Engineer: The target is a GCN5 family acetyltransferase from Bacillales, possibly just one domain of it: MIKKIEITNKRNAENVMNIQIPSYEIEAEIIGYFDIPPLKDSIPALMHCGETFIGYYINEELSGVLSFKCEKDIIDIHRLMVHPSHFRKGIAKGLLEYIERNAMGIKTLIVSTGSKNIPAIHFYEKFGFVKTGETVINSQLSLSSFMKKIK
The starting design is a 66-residue minibinder: MRSRRRKSAREALRVLRGYGFRPSAEAAARIEQMSREELLAILRERPEKLNLSPETVAALLNVLEQ
How does it sit on the target?

Analyst: Every structure and binding effect here is a computer prediction, with nothing measured. The binder mainly uses helices 1 and 4. In helix 1, Tyr19 hydrogen-bonds to target Glu27 and lies against Ile36, Pro37, Leu141 and Leu143. Binder Phe21, in the next loop, touches target Pro37 and Ile137. Binder Arg4, Lys7, Val15, Asn62, Val63 and Gln66 line the target strand from Glu134 to Ile137. Salt bridges join binder Arg22 to target Glu51 and binder Glu55 to target Lys40.

Engineer: Binder Gly18, in helix 1, only grazes target Asp76, Ile77 and His78. If G18S were adopted, would it be worth keeping?

Analyst: Yes, predicted binding improves, and this mutant becomes the incumbent, the design that further changes build on. Ser18 rests against target His78, although binder Arg17 loses its backbone hydrogen bond to that residue. Serine probably fills a little space that glycine leaves empty, and it may also steady the helix.

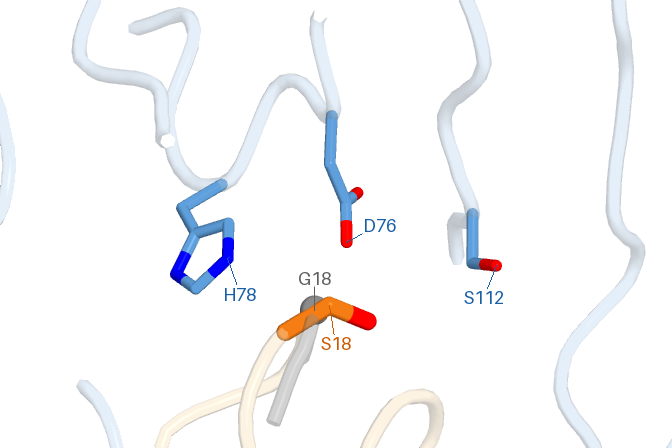
G18S beside target Asp76, His78 and Ser112, with the old residue in gray, the new in orange and the target's in blue. These views use one predicted model apiece and draw its polar contacts as dashes; the text goes by what most predictions agree on, which may be fewer bonds.

Engineer: Binder Ala59, in helix 4, brushes target Ile137. Binder Gln66, at the chain's end, touches target Thr135 and Val136 and hydrogen-bonds to the latter's backbone. Is A59I+Q66E a help, a hindrance or neither?

Analyst: A major hindrance in the prediction, so the incumbent stays. The mutant cannot be placed reliably on the target. Isoleucine might crowd the strand, or glutamate might spoil the backbone bond, but the two effects cannot be separated.

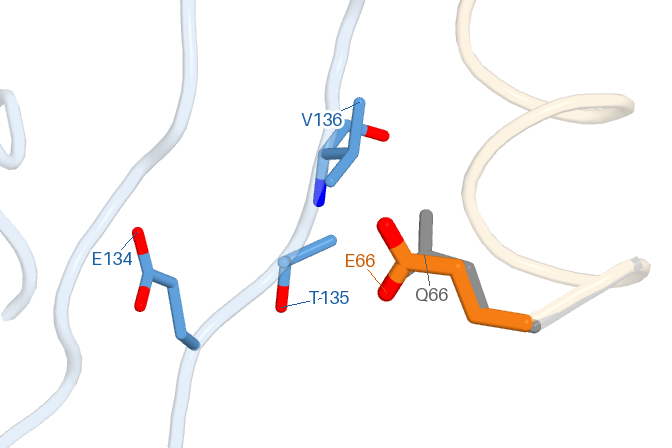
Q66E near target Glu134, Thr135 and Val136, with the mutant laid onto the earlier design's pose.

Engineer: Binder Glu55, in helix 4, pairs with target Lys40 but also sits near the like charge of Asp35. Would one expect E55L to bind less well than the incumbent?

Analyst: Yes, far weaker binding is expected, and Glu55 stays. No dependable binding arrangement emerges. Leucine removes both the attraction and the repulsion, so the salt bridge seems to matter more than the nearby aspartate.

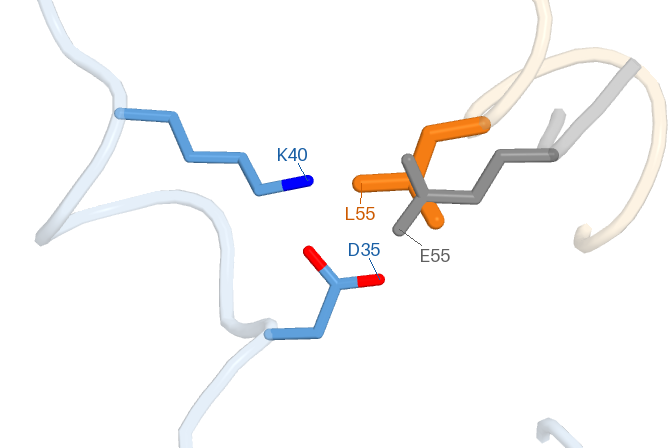
E55L with target Asp35 and Lys40.

Engineer: Binder Ser18 leans on target His78. Would S18D be worth adopting?

Analyst: No, predicted binding falls sharply, and serine is retained. The binder's placement becomes uncertain. A plausible cause is that aspartate brings a negative charge close to target Asp76, where neutral serine pays no such penalty.

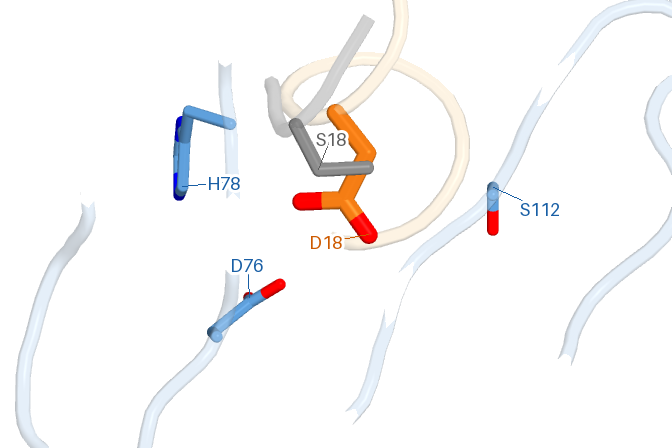
S18D with target Asp76, His78 and Ser112.

Engineer: Binder Pro54 and Leu61, both in helix 4, make no lasting contact with the target. What is your verdict on P54E+L61I?

Analyst: A help to predicted binding, and both changes enter the incumbent. Neither new residue holds on to the target, so the contacts don't explain the gain, and neither change can be credited alone.

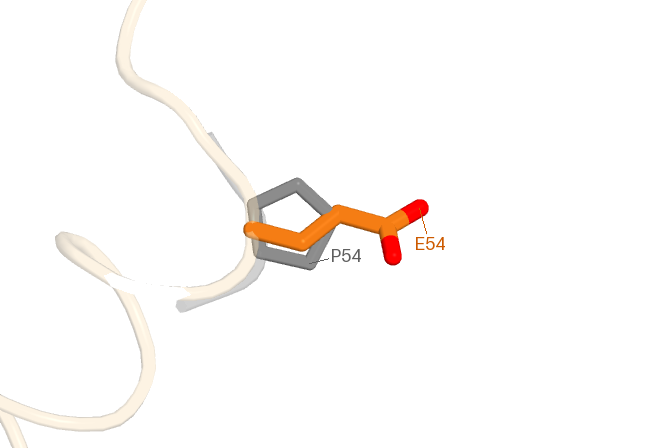
P54E, with no target residue close enough to draw.

Engineer: In this incumbent, binder Ser18 lightly touches target Asp76, Ile77, His78 and Ser112. Binder Asn62, in helix 4, hydrogen-bonds to the backbone of target Ile137. Should we anticipate weaker binding from S18R+N62P?

Analyst: Yes, weaker binding is anticipated, and the pair is dropped. Arg18 forms a salt bridge with target Asp76, hydrogen-bonds to Ser112, and lies against His78, Ile110 and Val111. Pro62, however, only skims target Val136 and Ile137, without the backbone bond, and binder Phe21 loses contact with Ile137. Proline may distort helix 4 and outweigh arginine's new contacts, but arginine's own effect is unknown.

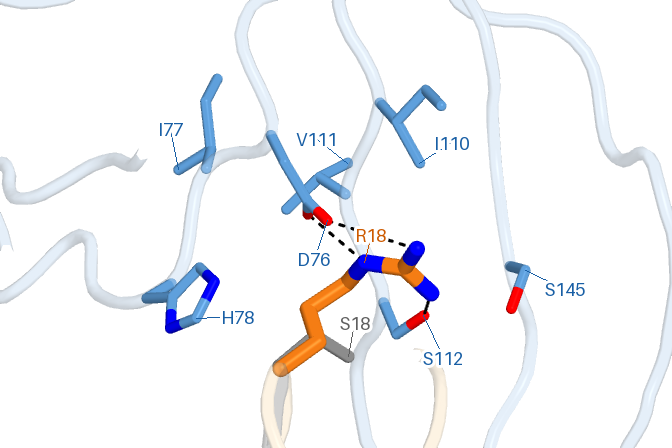
S18R among target Asp76, Ile77, His78, Ile110, Val111, Ser112 and Ser145.

Engineer: Binder Ala25, in helix 2, has no regular target partner. If A25P were adopted, would it earn its place?

Analyst: Not especially; computed binding barely changes, and alanine stays. Pro25 doesn't engage the target either, which probably explains the indifference.

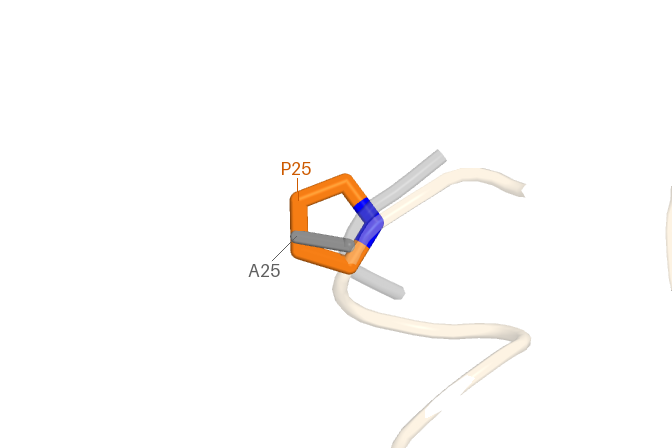
A25P, with no target residue in drawing range.

Engineer: Binder Tyr19 hydrogen-bonds to target Glu27 and nestles among Ile36, Pro37, Leu141 and Leu143. Does Y19M help, hinder or do neither?

Analyst: It is predicted to hinder binding severely, so tyrosine remains. The modelled complex is too uncertain to show new contacts. Methionine is hydrophobic, but it lacks both the broad ring and the hydroxyl, a combination that likely suits a greasy patch bordered by a carboxylate.

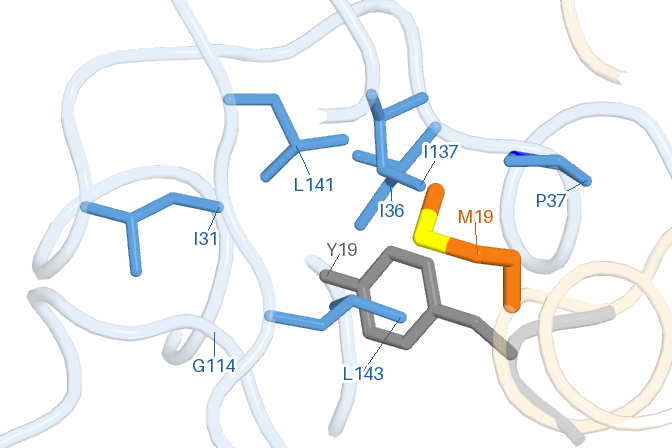
Y19M among target Ile31, Ile36, Pro37, Gly114, Ile137, Leu141 and Leu143.

Engineer: Binder Leu16, in helix 1, sits against target Ile137. Would you expect L16Q to bind less well than the incumbent?

Analyst: Yes, much weaker binding is expected, and leucine is kept. The mutant has no trustworthy position on the target. Polar glutamine is probably a poor partner for isoleucine, and it might also loosen the binder's own packing.

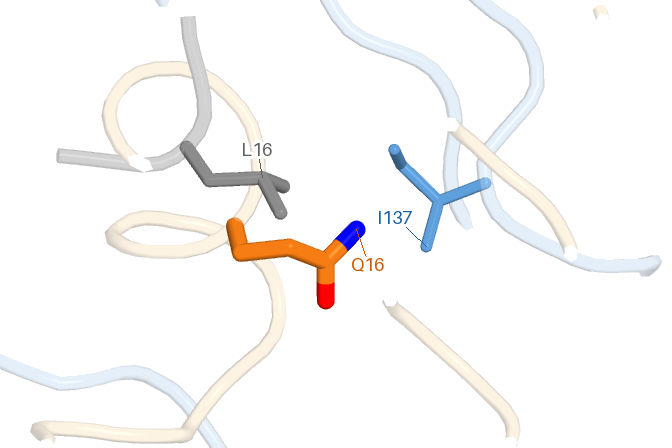
L16Q beside target Ile137.

Engineer: Next door in helix 1, binder Val15 touches target Thr135. Would V15L be worth keeping?

Analyst: Yes, predicted binding improves greatly, and this mutant is the new incumbent. Leu15 keeps target Thr135 and also reaches Leu143, while binder Gln66 picks up contact with Thr135. The longer side chain likely extends the hydrophobic cluster around binder Tyr19, which touches the same target leucine. Leucine also generally suits a helix better than valine does.

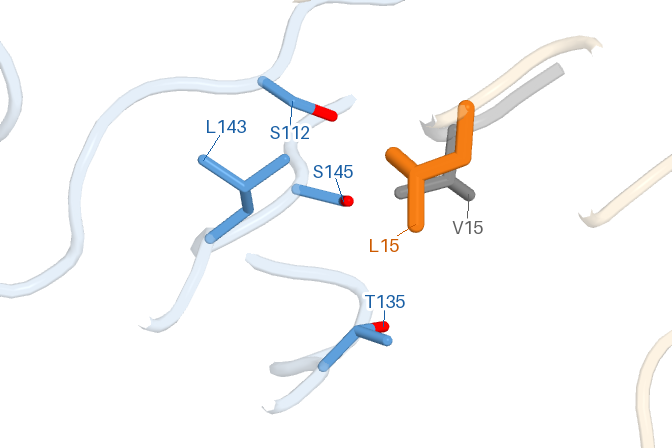
V15L with target Ser112, Thr135, Leu143 and Ser145.

Engineer: Binder Leu39, in helix 3, and Asn51, in a loop, lack consistent target contacts. How do you judge L39A+N51D: help, hindrance or neither?

Analyst: Neither, really, as predicted, and the incumbent stands. Ala39 and Asp51 also stay off the interface, so the lost bulk and added charge presumably matter little to the target.

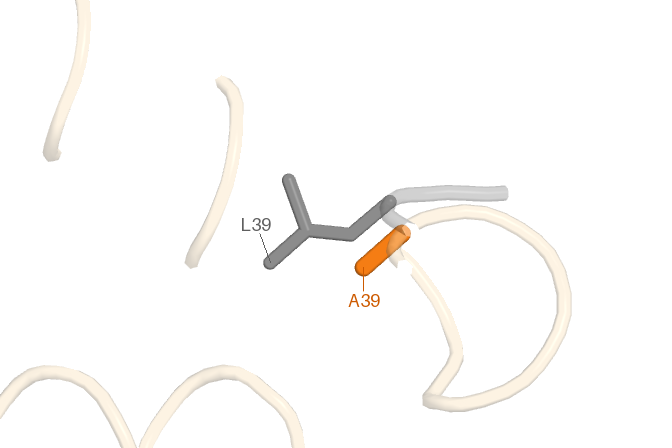
L39A, with no target residue near enough to show.

Engineer: Binder Arg30, in helix 2, has no stable contact with the target. Is R30M expected to weaken binding?

Analyst: No, comparable binding is expected, and arginine stays. Met30 finds no target partner either, suggesting that the interface doesn't depend on this positive charge.

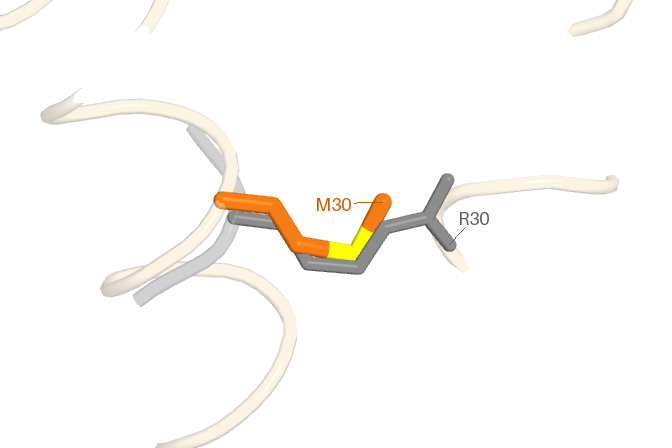
R30M, with no target residue close enough to appear.

Engineer: Binder Ser8, in the loop before helix 1, makes no sustained target contact. Would adopting S8T be worthwhile?

Analyst: Not especially; modelled binding hardly moves, so it isn't carried forward. Thr8 remains unengaged. Elsewhere, binder Arg22 gains a salt bridge to target Asp41, a reminder that an extra contact need not bring a predicted benefit.

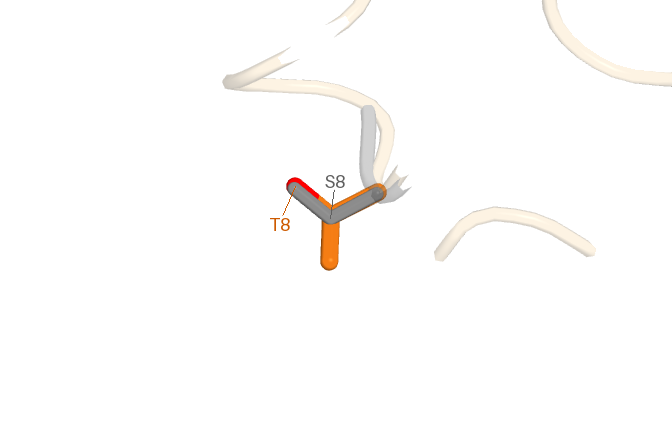
S8T, with no target residue in drawing range.

Engineer: Binder Ala25 is still off the interface now that the incumbent carries Leu15. What is the verdict on A25P in this background?

Analyst: Neither help nor hindrance is predicted, and it is again left out. Pro25 still has no lasting target contact. Helix 2 apparently tolerates proline at this spot.

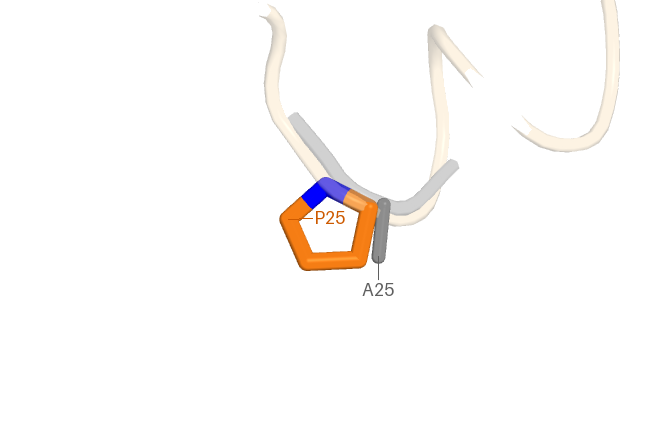
A25P in the Leu15 design, with no target residue near enough to draw.

Engineer: Binder Ser35, in a loop, has no persistent target partner. Would one anticipate poorer binding with S35T?

Analyst: No, similar binding is anticipated, and serine remains. Thr35 also stays clear of the target, so its extra methyl group probably has nothing there to meet.

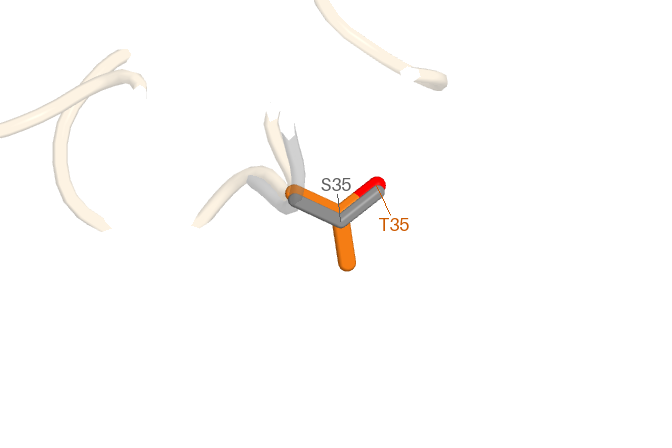
S35T, with no target residue close enough to show.

Engineer: Binder Ala58 lies in helix 4 without a regular target contact. If A58Q were adopted, would it be worth keeping?

Analyst: Not particularly; predicted binding is about the same, and alanine stays. Gln58 just reaches target Ile137, likely too glancing a touch to matter.

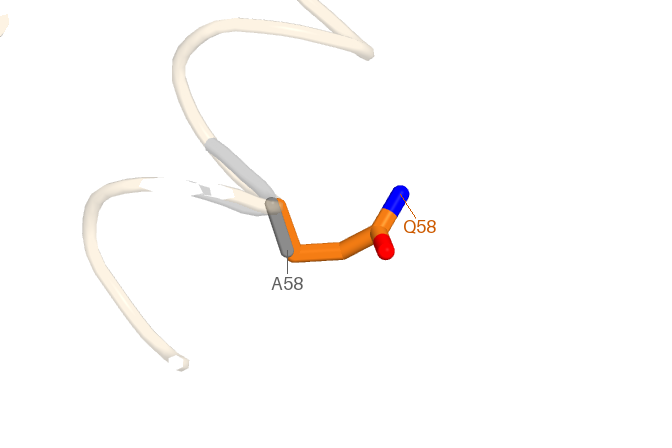
A58Q, shown without any target residue.

Engineer: Binder Arg2, in the opening loop, and Ile42, in helix 3, don't consistently meet the target. Is R2P+I42Q a help, a hindrance or neither?

Analyst: Neither, by the prediction, so the incumbent holds. Pro2 and Gln42 are equally uninvolved, which probably accounts for the result, though paired changes can mask each other.

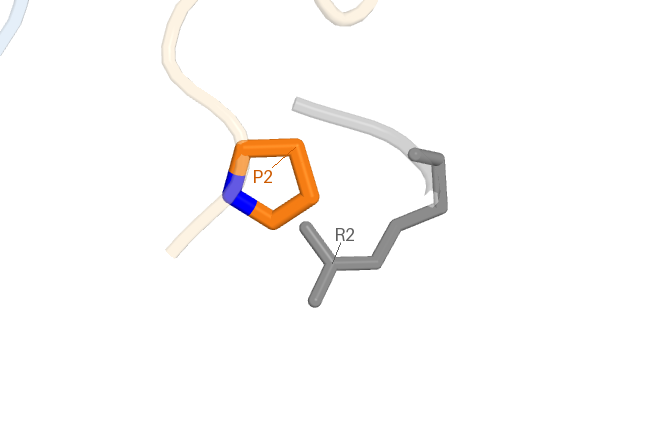
R2P, with the old binder laid onto the new pose and no target residue in drawing range.

Engineer: With binder Ile42 off the interface, would you expect I42Q alone to bind less well than the incumbent?

Analyst: No, comparable binding is expected, and isoleucine stays. Gln42 again has no firm target contact. That suggests the pair with R2P hides no large opposing effects.

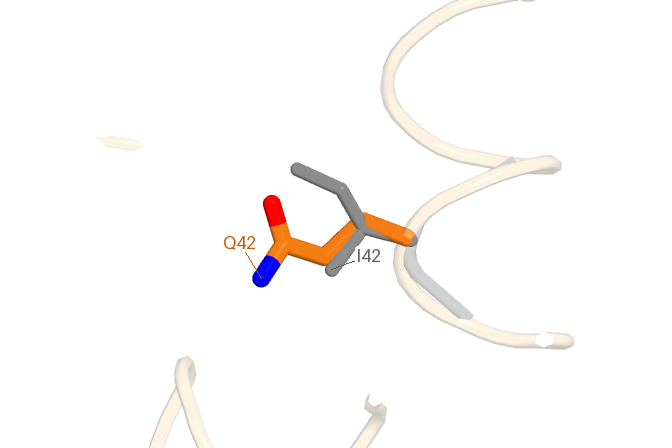
I42Q, with no target residue near enough to appear.

Engineer: Which design comes out best overall?

Analyst: The one carrying V15L+G18S+P54E+L61I. It is predicted to bind far better than the start, and its interface is modelled with confidence. Its sequence is: MRSRRRKSAREALRLLRSYGFRPSAEAAARIEQMSREELLAILRERPEKLNLSEETVAALINVLEQ

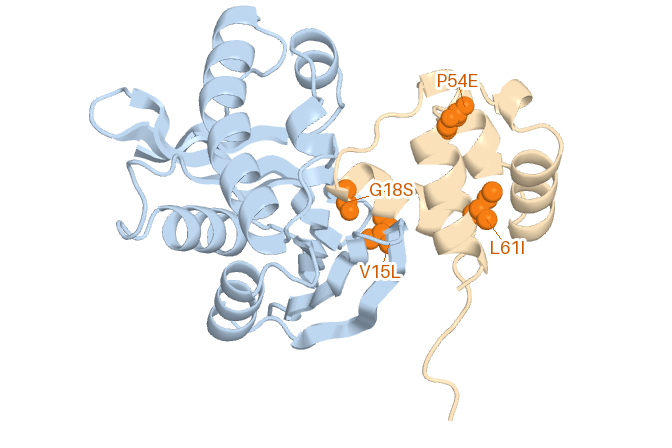
The whole final complex, with the target pale blue, the binder pale orange and the side chains that differ from the start as orange spheres.

Engineer: So what does this target want from a binder?

Analyst: The predictions favor a hydrophobic face on binder helix 1: leucine at 15 to reach target Leu143, leucine at 16 against Ile137, and tyrosine at 19 to cover the nonpolar patch while bonding to Glu27. At binder position 18 they favor small, neutral serine against target His78, and at 55 a glutamate to pair with target Lys40.

The final model also has binder Phe21 on target Pro37 and Ile137, and salt bridges from binder Arg14 and Arg22 to target Asp76 and Glu51, though no mutant tests these. Binder Asn62 and Gln66 bond to the target strand's backbone and look worth preserving, but that evidence comes from paired changes. P54E+L61I helps for no visible reason, while the other changes away from the interface do little.

The predictions argue against aspartate at binder position 18, polar glutamine at 16, giving up the tyrosine at 19, and trading the charge at 55 for a hydrophobic side chain.